Biochemist: The target is a DUF3757 domain-containing protein from Acidobacteriota: MRTTGIHTRVASFVGAVALVIQISPARATDQDQDHNSRPVDISFTKWGVAAPPLPAPQPPFGLLEGFADGGPVGSYVGEVLWRQPSVNGHVIGLEAMYEVVDGDRSFTALIRGGQNAAGAAHFDGVILAGWRAGARVEVVYQRYFANATMPSCEGAPVNKNCFVGIIHVGRAPRD

The starting nanobody, numbered sequentially, is: QVQLQESGGGLVQAGGSLRLSCAASGNIDPNSPMGWYRQAPGKEREFVAAILTGGILVYADSVKGRFTISRDNAKNTVYLQMNSLKPEDTAVYYCASIFEGYWGQGTQVTVSS

Folding the sequences together gives this model.
């Protein structure tokens, strides 16, 4: 799909002005476009936050917040569910839950992957719940370092290292 | 390569119980997350329950307190115990190996009023 606006102009008779009709295509049957949905890229920025006083020695082992696709702070939340001890600065076995709030496109993704010592990361997983439940997801991000007077990422708090990345959401699964 | 096969679906009266099984053929990491999803006709597939790494259990709000996911690694099988069934639980239920991306063929659950 598609779904655009077009004006239509009709050609006139001999010696006359050609009229081109341009019609904005109406949003015909908008809701059934999800069956042929394309992969979607969602940008995000995040930073670590102090873990809330949680009642258990269980996950999350790290909390992050930020924003997705230019939404407000809180439109992205990340929870580190598990990680292996790092090896030479690499995090190999990190598992996380990403929560993205975007109206009817809100979702929770379960992902696993790693982050190298330079802060570059790659994760694969699935939309666990919400929009496109069961779809494959891939996440890439880069860590940036802030200083006391400037954030390293636009929109991030000062004095916090931050991460900028993309969530690639695959097609919705079909029956 | 892994194949997942759901079983245990059927017709049940509201308030009844069913236990779904998901048998895996092949070698699945016993700590790897496994989940149940469902899809009713004309609706999007929705999350039901998952058992995550370390045995963390996650449930959709609509089934919490009524459904229980469990795992028997010796049998390479994941279960979904469904109690206090309601007509809105009617759907095809799918088992998934979450990170590996394998899906079963689904088993129909029909809850009559």
């Amino acid at each position: 799909m598609r779904t655009t606006g077009i004006h239509t102009r009709v050609a006139s008779f001999v010696g006359a002005v050609a009229l081109v009709i341009q019609i904005s295509p109406a949003r015909a049957t908008d809701q059934d476009q999800d069956h042929n949905s394309r992969p979607v890229d969602i940008s995000f920025t995040k930073w670590g936050v102090a873990a809330p006083p949680l009642p258990a020695p269980q996950p999350p082992f790290g909390l992050l917040e930020g924003f997705a696709d230019g939404g407000p702070v809180g439109s992205y939340v990340g929870e580190v569910l598990w990680r292996q001890p790092s090896v030479n600065g690499h995090v190999i076995g990190l598992e996380a839950m990403y929560e993205v709030v975007d109206g009817d496109r809100s979702f929770t993704a379960l992902i696993r992957g790693g982050q190298n010592a330079a802060g570059a990361a790659h994760f694969d997983g699935v939309i666990l719940a919400g929009w496109r439940a069961g779809a494959r997801v891939e996440v890439v991000y880069q860590r940036y370092f802030a200083n006391a007077t400037m954030p390293s990422c636009e929109g991030a708090p000062v004095n916090k290292n931050c991460f900028v990345g993309i969530i690639h959401v695959g097609r919705a699964p079909r029956d | 390569q892994v194949q997942l096969q759901e079983s245990g679906g059927g017709l049940v009266q509201a308030g009844g119980s069913l236990r779904l099984s998901c048998a895996a053929s092949g070698n699945i990491d016993p700590n790897s997350p496994m989940g149940w999803y469902r899809q009713a006709p004309g609706k999007e597939r929705e999350f039901v329950a998952a058992i995550l790494t370390g045995g963390i259990l996650v449930y959709a709000d609509s089934v919490k307190g009524r459904f229980t996911i469990s795992r028997d690694n010796a049998k390479n099988t994941v279960y979904l115990q469904m109690n206090s069934l309601k007509p809105e639980d009617t759907a095809v239920y799918y088992c998934a190996s979450i990170f590996e991306g394998y899906w079963g063929q689904g088993t129909q659950v029909t809850v009559s009023s």

Structural biologist: All structures and binding effects here are computed, not measured.

Biochemist: The first mutant swaps Gly54 to Leu and Ile56 to Arg in CDR2. Gly54 has no steady contact, and Ile56 rests on target Pro59. Does it bind more or less avidly?

Structural biologist: More avidly, the predictions say, so it becomes the incumbent. The pose shifts, Leu54 packs against target Trp82, and Arg56 forms a salt bridge with target Glu79. Either contact could explain the gain.

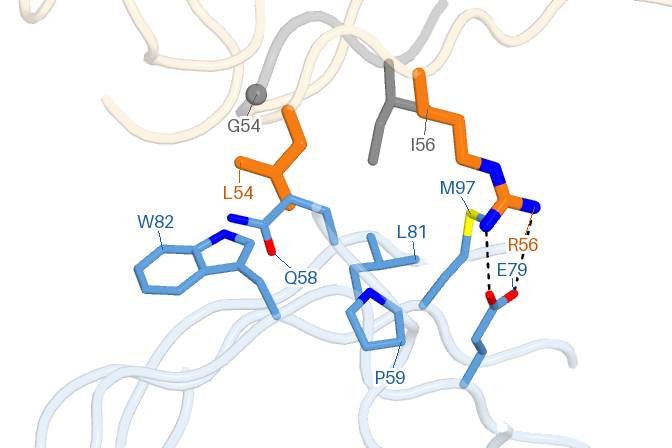
Gly54 to Leu and Ile56 to Arg near target Glu79 and Trp82, with old side chains gray, new ones orange and target residues blue. Throughout, dashed lines are the polar contacts of just the one model drawn; the description keeps to bonds found in a majority of the models.

Biochemist: Next come Thr53 to Tyr and Arg56 to Val. Thr53 touches target Trp82 and hydrogen-bonds to target Glu95 and Arg112; Arg56 holds its salt bridge. Is this a gain of affinity?

Structural biologist: No, predicted affinity falls sharply. Tyr53 keeps only the Trp82 contact, and Val56 finds no partner. Losing those polar interactions probably hurts.

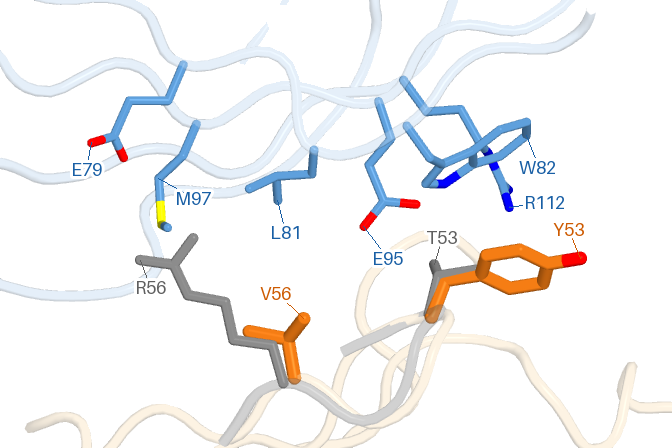
Thr53 to Tyr and Arg56 to Val near target Glu79, Trp82, Glu95 and Arg112.

Biochemist: Take Ala50 to Pro, where the alanine grazes target Leu128, with the hydrogen-bonding Thr53 to Leu. An upgrade?

Structural biologist: No, a large predicted downgrade. No reliable pose emerges, so contacts can't explain it. Proline might distort the backbone, and leucine lacks threonine's hydroxyl.

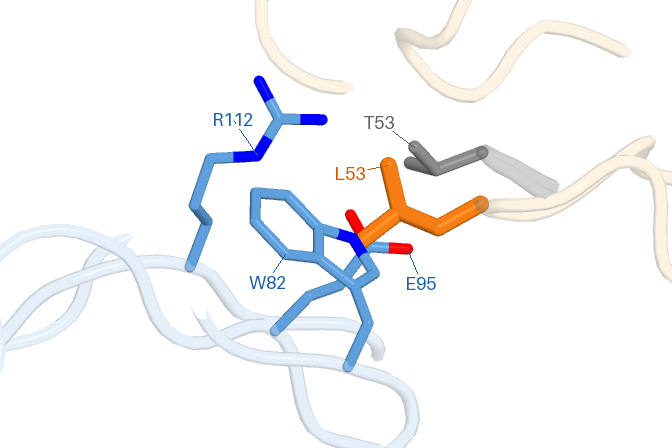
Thr53 to Leu, laid onto the earlier pose near target Trp82, Glu95 and Arg112.

Biochemist: In CDR3, we have Ile98 to Leu and Glu100 to Asp. Ile98 packs on target Leu110 and Val126, its backbone bonding to target Arg136; Glu100 has no steady partner. Should I expect binding to stay intact or change?

Structural biologist: Expect a large change for the better; this is the new incumbent. In a shifted pose, Leu98 keeps those contacts and adds target Leu128, while Asp100 pairs with target Arg112. The binder's Tyr37 gains a hydrogen bond to the backbone of target Ile127, and its Trp103 meets target Pro173. Leucine, branching farther from the backbone, may fit this hydrophobic patch better, though the swaps share the credit.

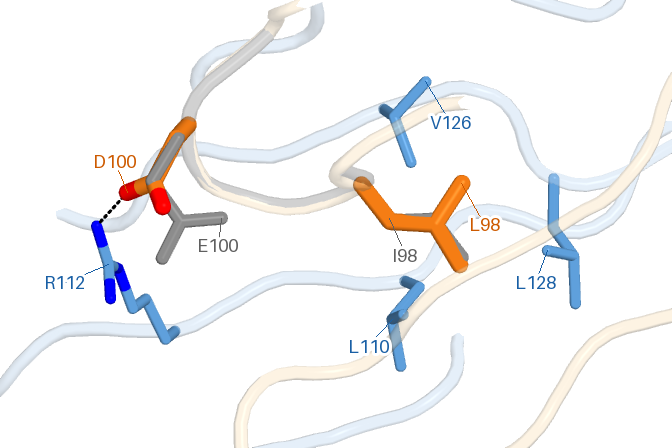
Ile98 to Leu and Glu100 to Asp near target Leu110, Arg112, Val126 and Leu128, with the old binder laid onto the new pose.

Biochemist: Pro30 to Ile and Asn31 to Tyr replace CDR1 residues with no steady contacts. Is binding more or less avid?

Structural biologist: Apparently neither; modelled binding looks about the same, so the incumbent stays. The new side chains don't engage the target either.

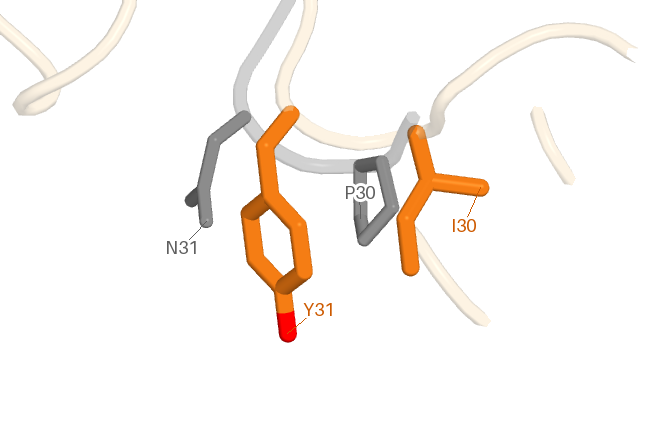
Pro30 to Ile and Asn31 to Tyr, with no target residue close enough to draw.

Biochemist: Now the salt-bridging Arg56 to Phe, with Gly101 to Tyr. The glycine just brushes target Arg136. Does affinity improve?

Structural biologist: No, predicted affinity is essentially unchanged. Phe56 lacks a partner, while Tyr101 packs on target Gly125 and Arg136 and hydrogen-bonds to the Gly125 backbone. The pose moves, and the binder's Leu98 and Phe99 lose their backbone bonds to Arg136. Gains and losses may cancel.

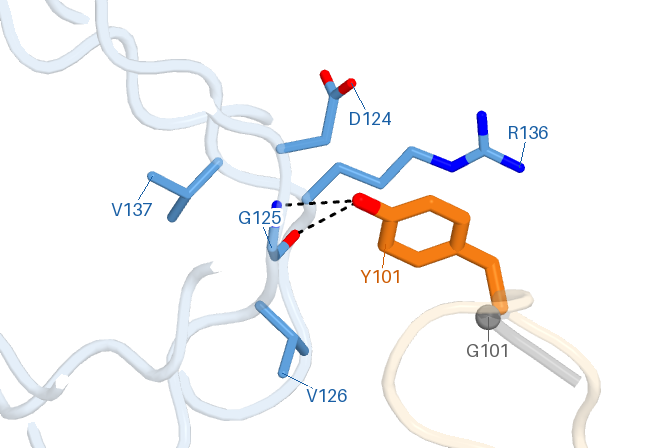
Gly101 to Tyr near target Gly125 and Arg136.

Biochemist: Are Leu52 to Phe and Leu54 to Ala an upgrade? Those leucines lie against target Leu110 and Trp82, respectively.

Structural biologist: No, a predicted downgrade. Phe52 keeps Leu110 and adds target Leu81, Met97 and Leu128, but Ala54 falls short of Trp82. That loss may outweigh the extra packing, or the ring may fit awkwardly.

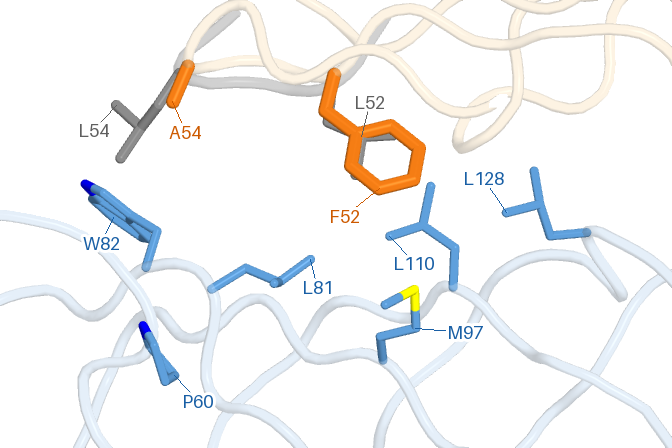
Leu52 to Phe and Leu54 to Ala near target Leu81, Trp82, Met97, Leu110 and Leu128.

Biochemist: Consider Thr53 to Asp and Leu98 to Met. In this incumbent, Thr53 hydrogen-bonds to target Glu95, and Leu98 sits in the hydrophobic patch. Should binding stay intact?

Structural biologist: It is predicted to change greatly, for the worse. Asp53 pairs with target Arg112 but puts a negative charge beside Glu95. The pose shifts, and Met98 retains only target Val126. Repulsion and poorer packing probably both contribute.

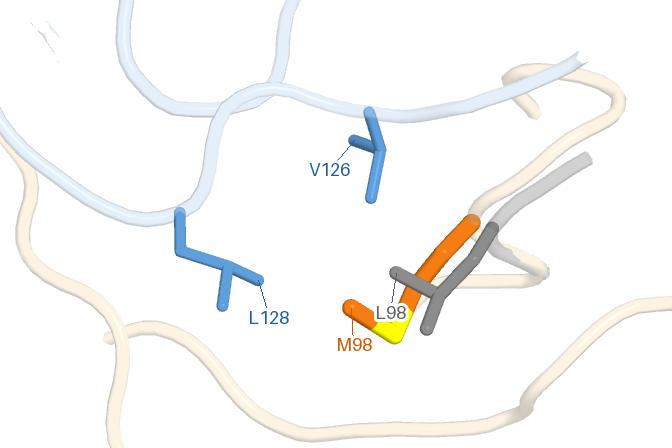
Leu98 to Met near target Val126 and Leu128, with the old binder laid onto the new pose.

Biochemist: What about Leu98 to Thr in that patch, plus Gly101 to Asp at the edge of target Arg136? More avid or less?

Structural biologist: Far less avid, by prediction. Asp101 makes a salt bridge with Arg136, but Thr98 loses target Leu110 and Leu128, and the binder's Tyr37 and Trp103 shed contacts. The charge pair seemingly can't replace the hydrophobic packing.

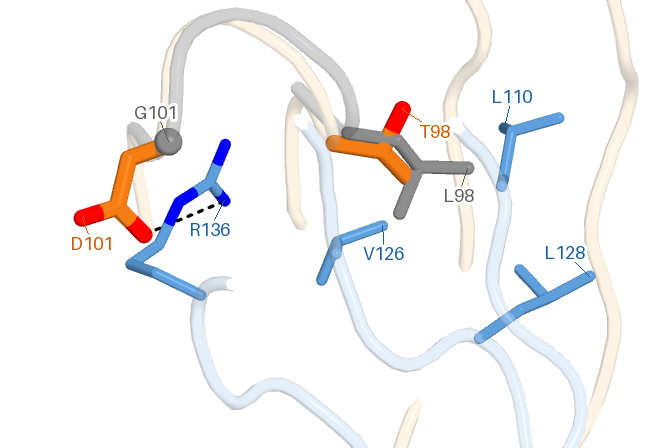
Leu98 to Thr and Gly101 to Asp near target Leu110, Val126, Leu128 and Arg136.

Biochemist: Leu54 to Gln and Arg56 to Gly replace the partners of target Trp82 and Glu79. Is that a gain of affinity?

Structural biologist: No, computed affinity holds about level, and the incumbent stays. The pose adjusts, and Gln54 still packs on Trp82, so reach may matter more than hydrophobicity there. Gly56 makes no steady contact, suggesting the salt bridge is dispensable.

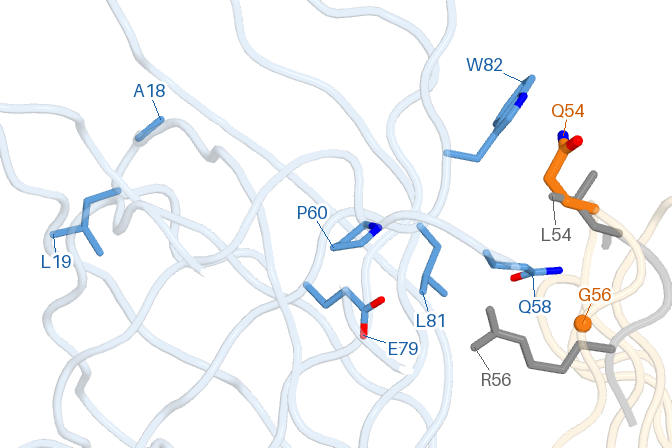
Leu54 to Gln and Arg56 to Gly near target Glu79 and Trp82.

Biochemist: Then Val58 to Ala and Leu98 to Val. Val58 in CDR2 skims target Leu128, one of Leu98's partners. An upgrade?

Structural biologist: No, a steep downgrade in the predictions. Ala58 loses touch, and Val98 keeps target Val126 and Leu128 but loses Leu110 and the backbone bond to Arg136. As the pose shifts, the binder's Asp100 also loses its salt bridge. Valine is probably too short to span the patch.

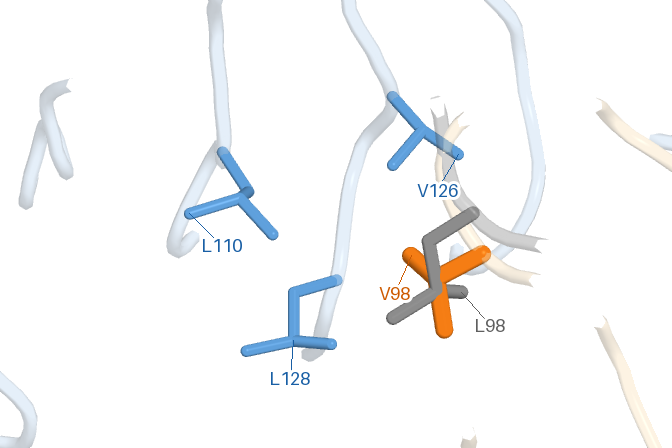
Leu98 to Val near target Leu110, Val126 and Leu128.

Biochemist: Now Leu98 to Ile in the patch, with Phe99 to Tyr. Phe99 packs on target Glu95, Leu110, Ile111 and Arg112. Should I expect binding to change?

Structural biologist: Yes, expect it to get much worse. Tyr99 keeps that packing and adds hydrogen bonds to Glu95 and the Ile111 backbone, but Ile98 touches only target Val126. I suspect the isoleucine, since shape can matter even between isomers.

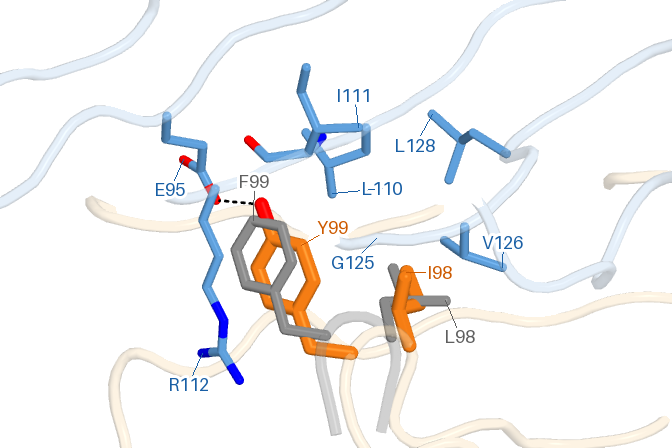
Leu98 to Ile and Phe99 to Tyr near target Glu95, Leu110, Ile111, Arg112 and Val126.

Biochemist: Leu98 to Ser and Asp100 to Trp replace the patch's leucine and the partner of target Arg112. More or less avid?

Structural biologist: Much less avid in the predictions. Ser98 makes no steady contact, and Trp100, in a shifted pose, trades the salt bridge for packing on target Val126 and Gly134. That apparently can't compensate for the missing leucine and charge.

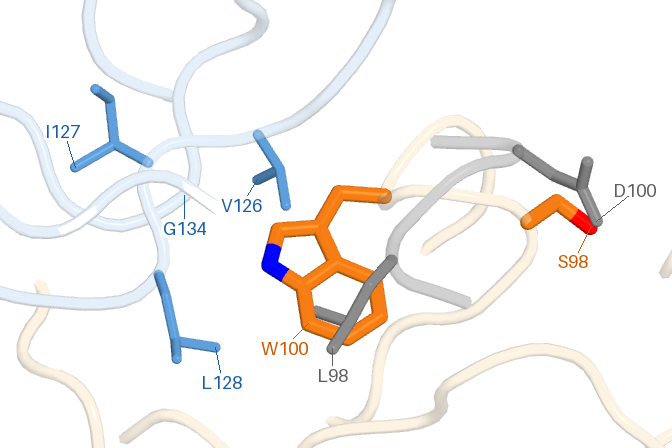
Leu98 to Ser and Asp100 to Trp near target Val126, Leu128 and Gly134, with the old binder laid onto the new pose.

Biochemist: Take Tyr59 to Trp, at a CDR2 position with no steady contact, and Phe99 to Tyr again, beside target Glu95. Does affinity improve?

Structural biologist: No, predicted affinity is about the same, so the incumbent stays. The pose shifts, Trp59 finds no partner, and Tyr99 makes the same extra hydrogen bonds, perhaps merely replacing bonds to water. Tyrosine seems tolerated, which points to Ile98 as the cause of the earlier drop.

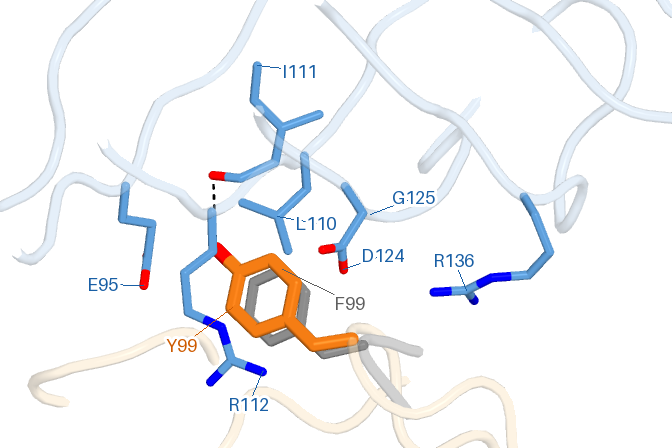
Phe99 to Tyr near target Glu95, Leu110, Ile111 and Arg112.

Biochemist: Are Arg56 to Ile and Leu98 to Arg an upgrade? They replace the partner of target Glu79 and the leucine in the patch.

Structural biologist: No, a large predicted downgrade, with no trustworthy pose to supply contacts. Position 56 has tolerated other swaps, so the likelier cause is a charge among hydrophobic residues, near target Arg136.

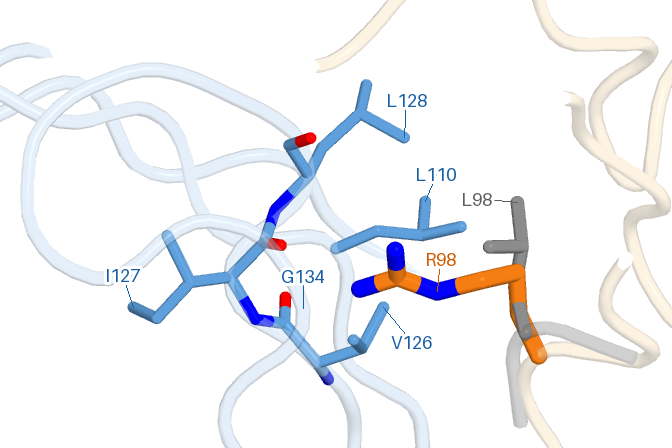
Leu98 to Arg, laid onto the earlier pose near target Leu110, Val126 and Leu128.

Biochemist: Which design comes out best?

Structural biologist: The one carrying Gly54 to Leu, Ile56 to Arg, Ile98 to Leu and Glu100 to Asp, predicted to bind far better than the start: QVQLQESGGGLVQAGGSLRLSCAASGNIDPNSPMGWYRQAPGKEREFVAAILTLGRLVYADSVKGRFTISRDNAKNTVYLQMNSLKPEDTAVYYCASLFDGYWGQGTQVTVSS

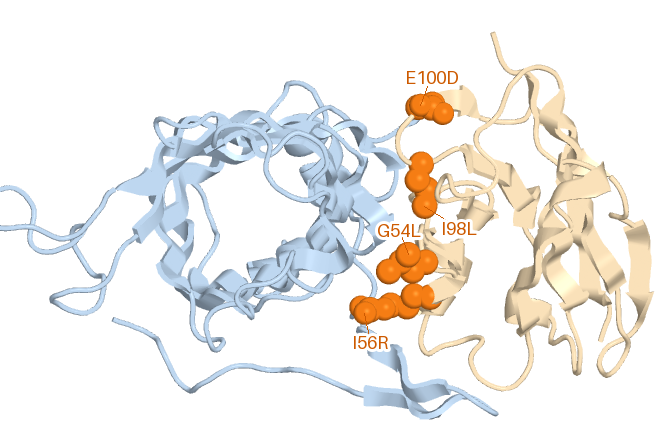
The final complex, with the target pale blue, the binder pale orange and the changed side chains as orange spheres.

Biochemist: What does this target want from a binder?

Structural biologist: The predictions chiefly favor leucine at binder position 98, spanning target Leu110, Val126 and Leu128. Every mutant replacing it fares far worse, though each carries another swap. They also favor Phe or Tyr at 99, Asp100 facing target Arg112, Thr53 bonding to target Glu95, and a side chain at 54 long enough to reach target Trp82. Framework residues Tyr37, Phe47 and Trp103 add packing, though none was varied.

Binder positions 30, 31, 56 and 59 look permissive. The predictions argue against bulk or negative charge at 53, and against short, polar or beta-branched residues at 98, even when new contacts appear elsewhere.